The binder covers a patch that is mostly helical: a strip of acidic, aromatic and greasy side chains along one helix, a basic and greasy stretch near the end of the chain, and the chain's last residue. The target is a DUF2564 family protein, and the binder is a nanobody that meets it with all three of its loops (CDR1, CDR2 and CDR3). Every structure and outcome here comes from a prediction model's reading of the interface, not from a bench experiment. Numbering is sequential along each chain.

Target: MAEHSDTSWKNDHPSTLLSNSVQRADHAVKQAMSNPVETAIEQAYNSIEHTENALLHAEHQQENMDTVEQNKQQLERMKQQLREV

Starting nanobody, the first template: QVQLQESGGGLVQPGGSLRLSCAASGFSFRTYVMGWFRQAPGKEREFVAASIALLDDTNYADSVKGRFTISTDNAKNTVYLQMNSLNSGDTAVYYCAARRPYRGRKPGYVGYDYWGQGTQVTVSS

Predicted starting complex, target first:
């Protein structure tokens, strides 16, 4: 039988995954802003898309919605920053 | 295999409206720059509008601002161009196009790797 401890991903909460994704996307967007080469820009776009998917999952769970809303607002700020790149 | 297919062109009277559609397949169009271009006979293909669905970002040529609106339906992988207040200068073949995002490039036809076949819009006088 498969134990829960052998699949380390099962206990991740959607709001925590969203917050982690926002942090990674913020780093990628800042890298694209400071060094706007194609690979950095593509990484920033991919990170934003991943974060939007994480947001959808977190919104669907309807838990920790203050945190979800704060991260949604951060995501919108990052999109604004990426528009300027 | 990437495919872009335009539809919705036709004959319209001055002051009228049309909505063009561009169905996209074979790629995740949300992270691409999706553009509309047009070409009148004997003229160069010119930029009309572009959007990046992921960023809710849009740009328009000065000649169409306030009259044309680009929008997207992500569930259908479709880009639209709503054209209002049409005049004879809008007569052209309209093309849907896609490119990867990059910094510093003007929204011209350079860098667009994928193109549709075009749809004719004719504004009769």
């Amino acid at each position: 039988m498969a134990e829960h401890s052998d699949t380390s991903w099962k206990n991740d909460h959607p709001s925590t995954l969203l917050s982690n994704s926002v942090q990674r996307a913020d780093h990628a967007v800042k890298q694209a802003m400071s060094n706007p080469v194609e690979t950095a820009i593509e990484q920033a776009y991919n990170s934003i898309e991943h974060t939007e998917n994480a947001l959808l999952h977190a919104e669907h769970q309807q838990e920790n919605m203050d945190t979800v809303e704060q991260n949604k607002q951060q995501l919108e700020r990052m999109k604004q920053q990426l528009r300027e790149v | 295999q990437v495919q872009l297919q335009e539809s919705g062109g036709g004959l319209v009277q001055p002051g009228g409206s049309l909505r063009l559609s561009c169905a996209a397949s074979g790629f995740s169009f949300r992270t691409y720059v999706m553009g509309w271009f047009r070409q009148a006979p004997g003229k160069e293909r010119e930029f009309v509008a572009a959007s990046i669905a992921l960023l809710d970002d849009t740009n328009y040529a000065d000649s169409v601002k306030g009259r044309f609106t680009i929008s997207t339906d992500n569930a259908k992988n479709t880009v639209y161009l709503q054209m209002n207040s049409l005049n004879s200068g809008d007569t052209a073949v309209y093309y849907c196009a896609a490119r990867r995002p990059y910094r510093g490039r003007k929204p011209g036809y350079v860098g667009y790797d994928y193109w549709g076949q075009g749809t004719q819009v004719t504004v009769s006088s």

In CDR1 of the nanobody, S28 hydrogen-bonds to target E49, R30 forms salt bridges with E49 and E52, and T31 rests on E49. In CDR2, I52, L54 and L55 gather around Y45; L54 also reaches I48 and E49, while L55 covers K79, L82 and R83 and hydrogen-bonds to R83 through its backbone. D57 lies against R83, and D56 sits near E76, acid facing acid. In CDR3, R100 pairs with E42, P101 covers Y45, and R103 lies on V85.

Step 1 combines L54I + D57E + R103L. Together these mutations are predicted to be damaging, and the template stays. Binder I54 keeps Y45, I48 and E49 and adds E52, while E57 stays on R83 and gains a salt bridge with it. L103 loses V85. Most listed contacts hold or improve, so they do not clearly explain the setback.

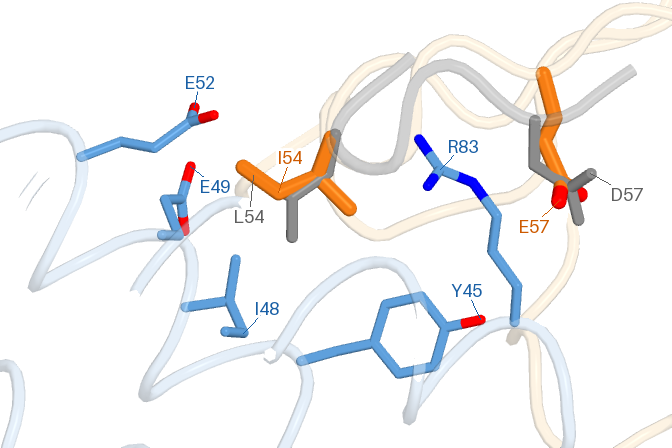
L54I and D57E beside target residues Y45, I48, E49, E52 and R83, with the old side chains gray, the new ones orange and the target's residues blue. These views use one predicted model apiece and draw its polar contacts as dashes; the text follows the consensus of the predictions, so the two can differ.

Step 2 takes the same template and makes D57T + R103K + Y109H. The set is predicted to be advantageous and becomes the new template. T57 still rests on R83 without the acid's charge, which suggests that this charge is dispensable. K103 loses V85, just as L103 did, so that loss alone need not be harmful. H109, like Y109, has no steady target contact. Elsewhere, T31 gains Y45, I52 lets go of it, and D56 is no longer close to E76.

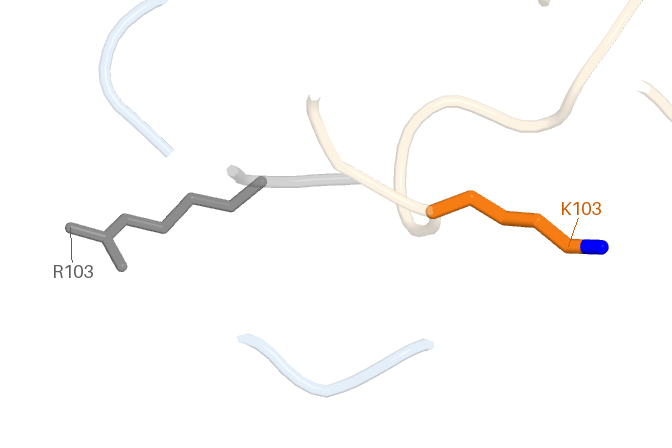
R103K, with the old binder laid onto the new pose; no target residue is close enough to be drawn.

Step 3 tests S28N + R100K + Y102K. The change is predicted to be tolerated, about level with the template, which is kept. N28 preserves the hydrogen bond to E49, and K100 preserves the salt bridges with E38 and E42, as expected when one positive side chain replaces another. Y102 had a hydrogen bond to E38 and contact with I41; K102 only grazes I41. A new backbone-to-backbone hydrogen bond between binder G104 and target V85 may offset that loss.

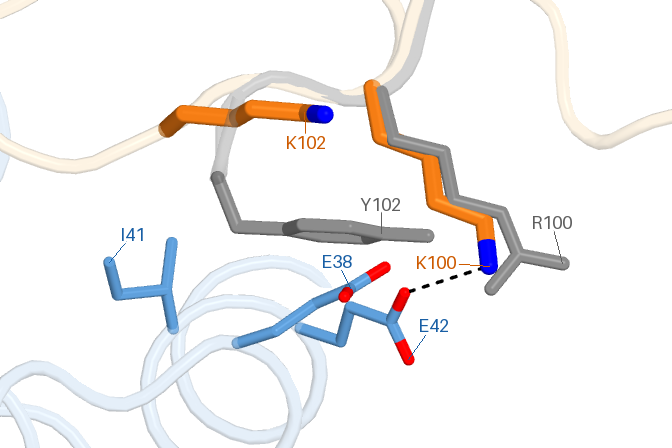
R100K and Y102K beside target residues E38, I41 and E42.

Step 4 places two aromatic rings in CDR2 and changes one CDR3 residue: L54F + L55F + Y102H. It is predicted to be severely damaging, so the template is unchanged. The model no longer settles on a placement for the complex, and the leucine contacts with Y45, I48, E49, K79, L82 and R83 cannot be relied on. Bulky rings may not fit where the leucines sit, though Y102H changes at the same time.

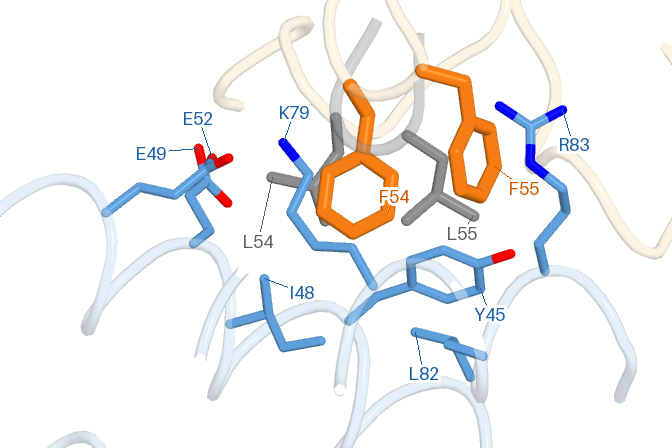
L54F and L55F beside target residues Y45, I48, E49, E52, K79, L82 and R83.

Step 5 swaps in L54M + L55F + P101I. Again the prediction is strongly damaging, and the template survives. No dependable interface remains for M54, F55 or I101. Methionine is closer to leucine in size and greasiness than phenylalanine is, so the ring at 55 is a reasonable suspect, but the three mutations are not separated.

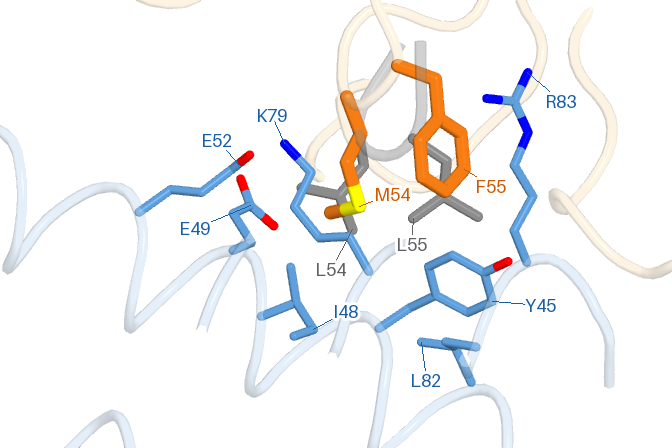
L54M and L55F beside target residues Y45, I48, E49, E52, K79, L82 and R83.

Step 6 tries L54N + L55W + D56I. This set, too, is predicted to be heavily damaging and is not carried forward. The placement is lost once more. N54 puts a polar group where L54 met Y45 and I48, and W55 is far larger than the leucine it replaces; either could plausibly upset the fit. D56 makes only marginal contact with K79 and R83 in the template, so less is visibly at stake there.

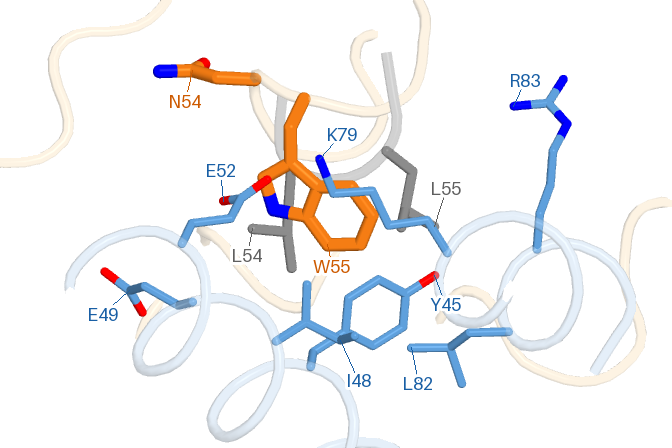
L55W and L54N beside target residues Y45, I48, E49, E52, K79, L82 and R83.

Step 7 makes T31S + T57D + P101A. The outcome is predicted to be damaging, and the template holds. S31 merely brushes Y45 and E49, where T31 had firm contact. D57 stays on R83 and A101 on Y45. Around them, R100 loses its salt bridge with E42, R30 comes near K79 and D56 near E76, although L54 gains E52. A poorer balance of charges may be part of the cause.

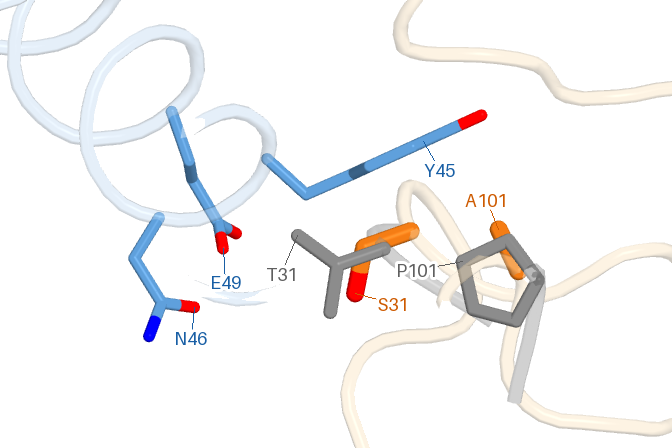
T31S and P101A beside target residues Y45, N46 and E49.

Step 8 brings T31V + L54V + Y102K. It is predicted to be severely damaging, and the template remains. Yet V31 keeps Y45 and E49, and V54 keeps Y45, I48 and E49. K102 gives up the hydrogen bond to E38, and T57 loses R83. Y102K was part of a tolerated set in step 3, so suspicion shifts toward the valines, but the contacts do not account for so large a drop.

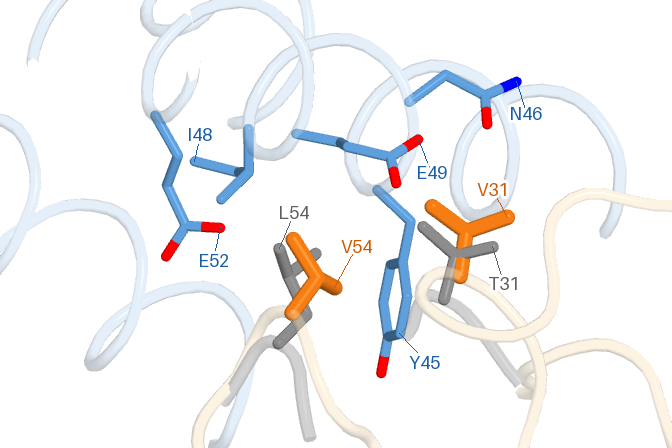
L54V and T31V beside target residues Y45, N46, I48, E49 and E52.

Step 9 pairs R100K + Y102K again, now with F29S. This version is predicted to be advantageous and becomes the template. K100 keeps its salt bridge with E42 but not the one with E38. K102 only skims I41, and G104 again bonds to V85 backbone to backbone. T57 drops R83, and R30 lies near K79, positive beside positive. Neither F29 nor S29 has a steady target contact, so the reason for the gain stays open.

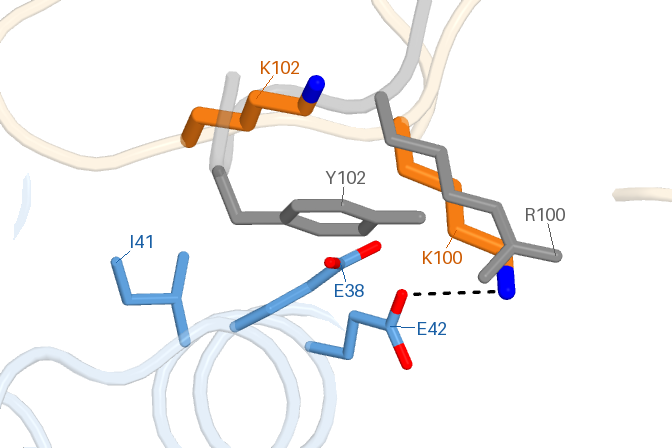
Y102K and R100K beside target residues E38, I41 and E42.

Step 10 changes three more CDR3 positions: R105K + K106N + G111D. The trio is predicted to be advantageous, and it is carried forward. The mutated residues do little at the interface directly: N106 lightly meets Y45, while K105 and D111 have no steady target contact. T57 regains R83, which may help, but these contacts only partly explain the improvement.

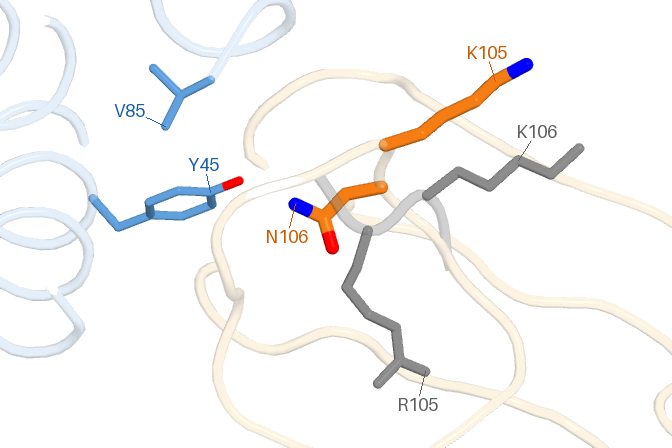
R105K and K106N beside target residues Y45 and V85.

Step 11 applies T57D + K100R + P101A to this template. The prediction is damaging, and the template does not move. D57 still rests on R83. R100 keeps the salt bridge with E42 but no longer lies snugly against it, and A101 holds Y45 while losing the I41 contact that P101 makes. Alanine's smaller side chain may cover less of this greasy spot.

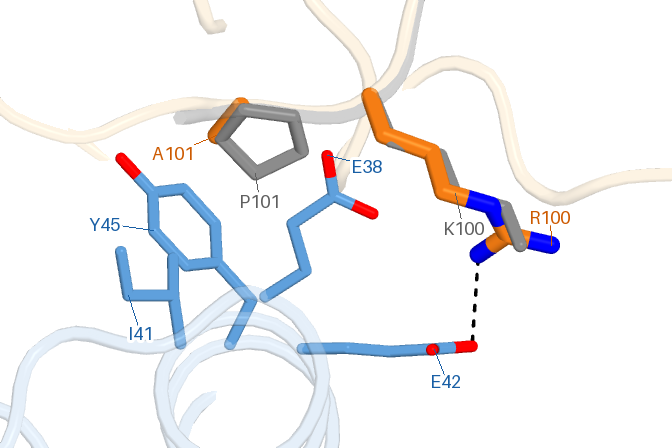
K100R and P101A beside target residues E38, I41, E42 and Y45.

Step 12 joins R30K + L54F + P101M. It is predicted to be strongly damaging, leaving the template in place. The model finds no trustworthy arrangement, so the R30 salt bridge with E52 and the L54 and P101 contacts all become uncertain. K30 would keep the positive charge; the bulk of F54 is a likelier source of trouble, though not an isolated one.

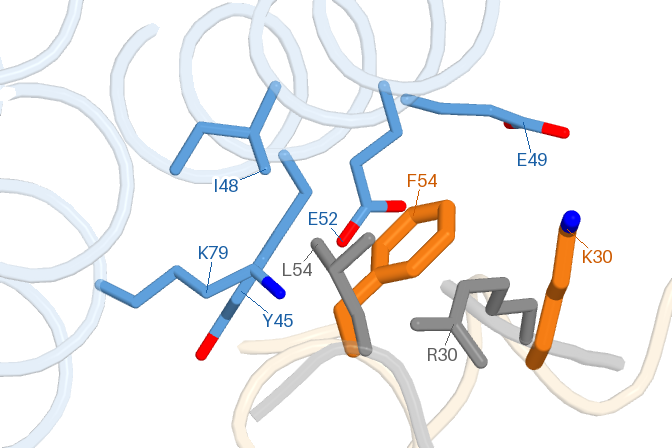
L54F and R30K beside target residues Y45, I48, E49, E52 and K79.

Step 13 returns three positions to their starting residues: T57D + K102Y + D111G. The combination is predicted to be severely damaging, and the template stands. Y102 recovers its hydrogen bond to E38, D56 forms a salt bridge with K79 while nearing E76, and the K105 side chain bonds to the backbone of R83. Against these gains, S28 loses E49, T31 loses Y45 and P101 loses I41. The broader losses may outweigh the local gains.

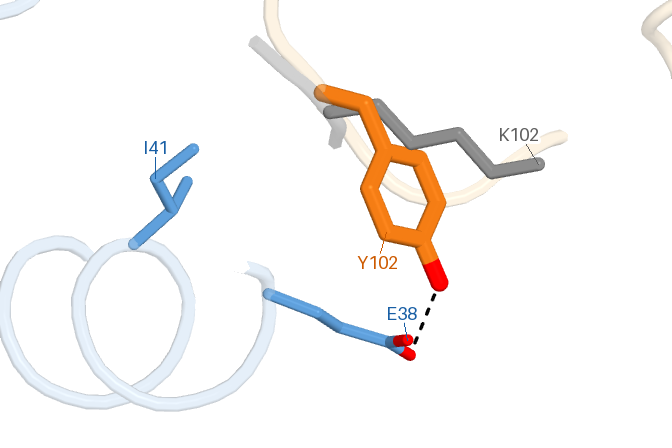
K102Y beside target residues E38 and I41.

Step 14 puts L54Q + L55K + P101G into the template. These mutations are predicted to be heavily damaging, and none is kept. The placement falls apart. Q54 is polar where L54 is greasy, and K55 would bring a positive charge toward K79 and R83, a likely source of repulsion.

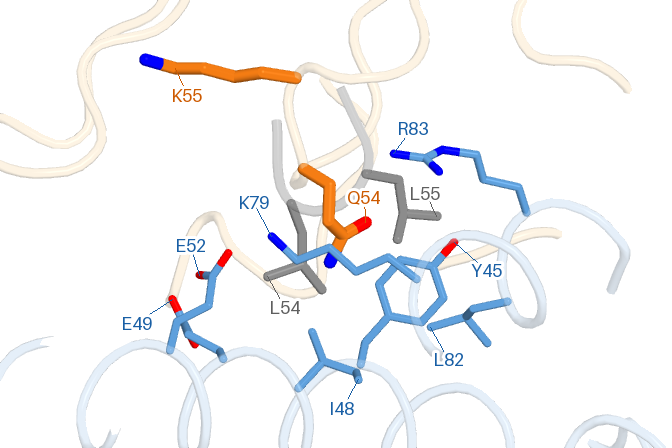
L54Q and L55K, laid onto the earlier design's pose, beside target residues Y45, I48, E49, E52, K79, L82 and R83.

Step 15 introduces R30S + T57I + H109N. The result is predicted to be damaging, and the template is retained. S30 hydrogen-bonds to E49 but gives up the salt bridge with E52, and I57 scarcely meets R83. K100 adds a salt bridge with E38, which does not rescue the set. Losing a positive charge opposite acidic E52 is a plausible contributor.

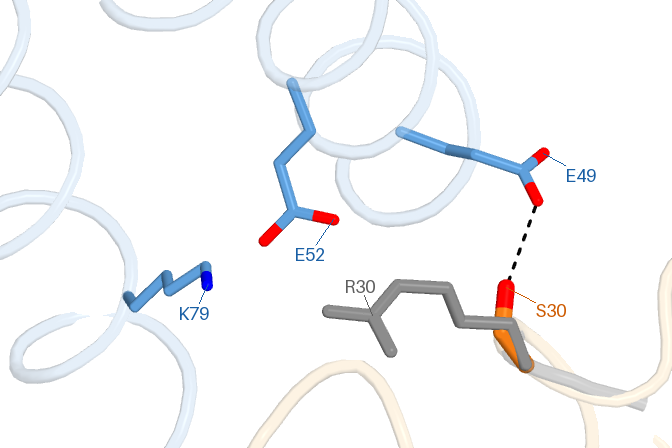
R30S beside target residues E49, E52 and K79.

Step 16 tests S28L + L54Y + K103D. It is predicted to be severely damaging, so the template is again unchanged. No reliable placement emerges. L28 cannot replace the hydrogen bond from S28 to E49 with its greasy side chain, Y54 adds bulk and a polar group, and D103 reverses the charge of K103, which rests on P36 in the template. The shares of blame cannot be divided.

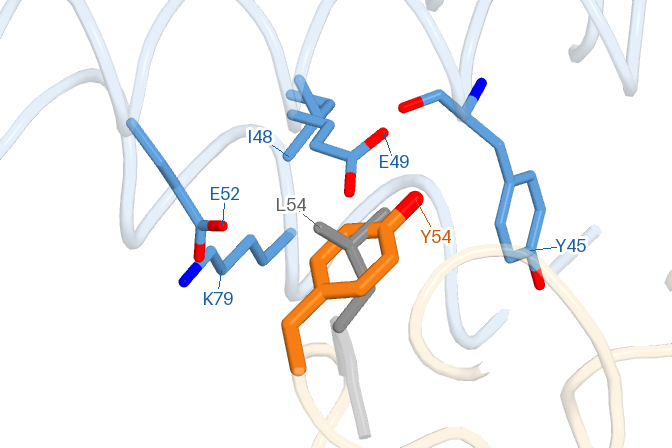
L54Y, laid onto the earlier design's pose, beside target residues Y45, I48, E49, E52 and K79.

The best design overall is the template set at step 10, predicted to be far better than the start. It carries F29S + D57T + R100K + Y102K + R103K + R105K + K106N + Y109H + G111D.

Final nanobody: QVQLQESGGGLVQPGGSLRLSCAASGFSSRTYVMGWFRQAPGKEREFVAASIALLDTTNYADSVKGRFTISTDNAKNTVYLQMNSLNSGDTAVYYCAARKPKKGKNPGHVDYDYWGQGTQVTVSS

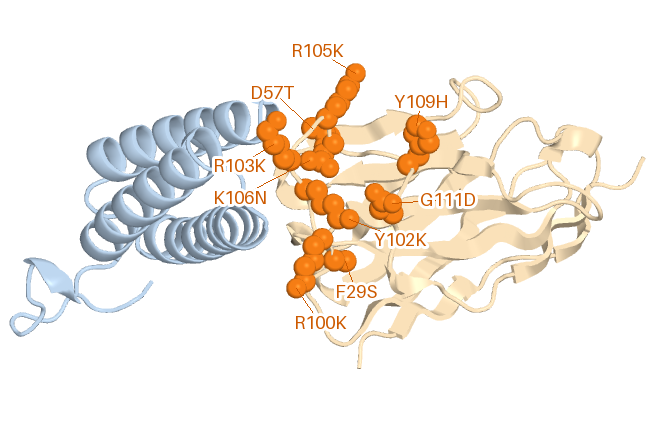
The whole final complex, with the target pale blue, the binder pale orange and the side chains that differ from the start shown as orange spheres.

The predictions favor a binder with a greasy center and well-placed charge around it. L54 and L55 carry that center, over Y45, I48, L82 and the neighboring side chains. Every set that replaces L54 fares worse, and every set that also replaces L55 fares far worse. Aromatic, polar or charged substitutes there are best avoided, though no mutation was tested alone.

Around that center, the acidic helix calls for positive charge. R30 faces E52, and position 100 accepts either R or K opposite E42. S28 suits E49 through a hydrogen bond, and N can keep that bond. T31 adds contact with Y45 and E49; both sets that alter it do worse.

P101 is worth keeping against I41 and Y45, since every set that changes it loses ground. T57 is favored beside R83: the sets that put D or I there later all do worse, but always in company. At 102, a stronger contact with E38 does not guarantee a better design, and K is acceptable. K103 and the backbone of G104 complete the edge at P36 and V85. The gains that came with positions lacking steady contact, such as 29 and 111, remain unexplained, so they are better treated as leads than as rules.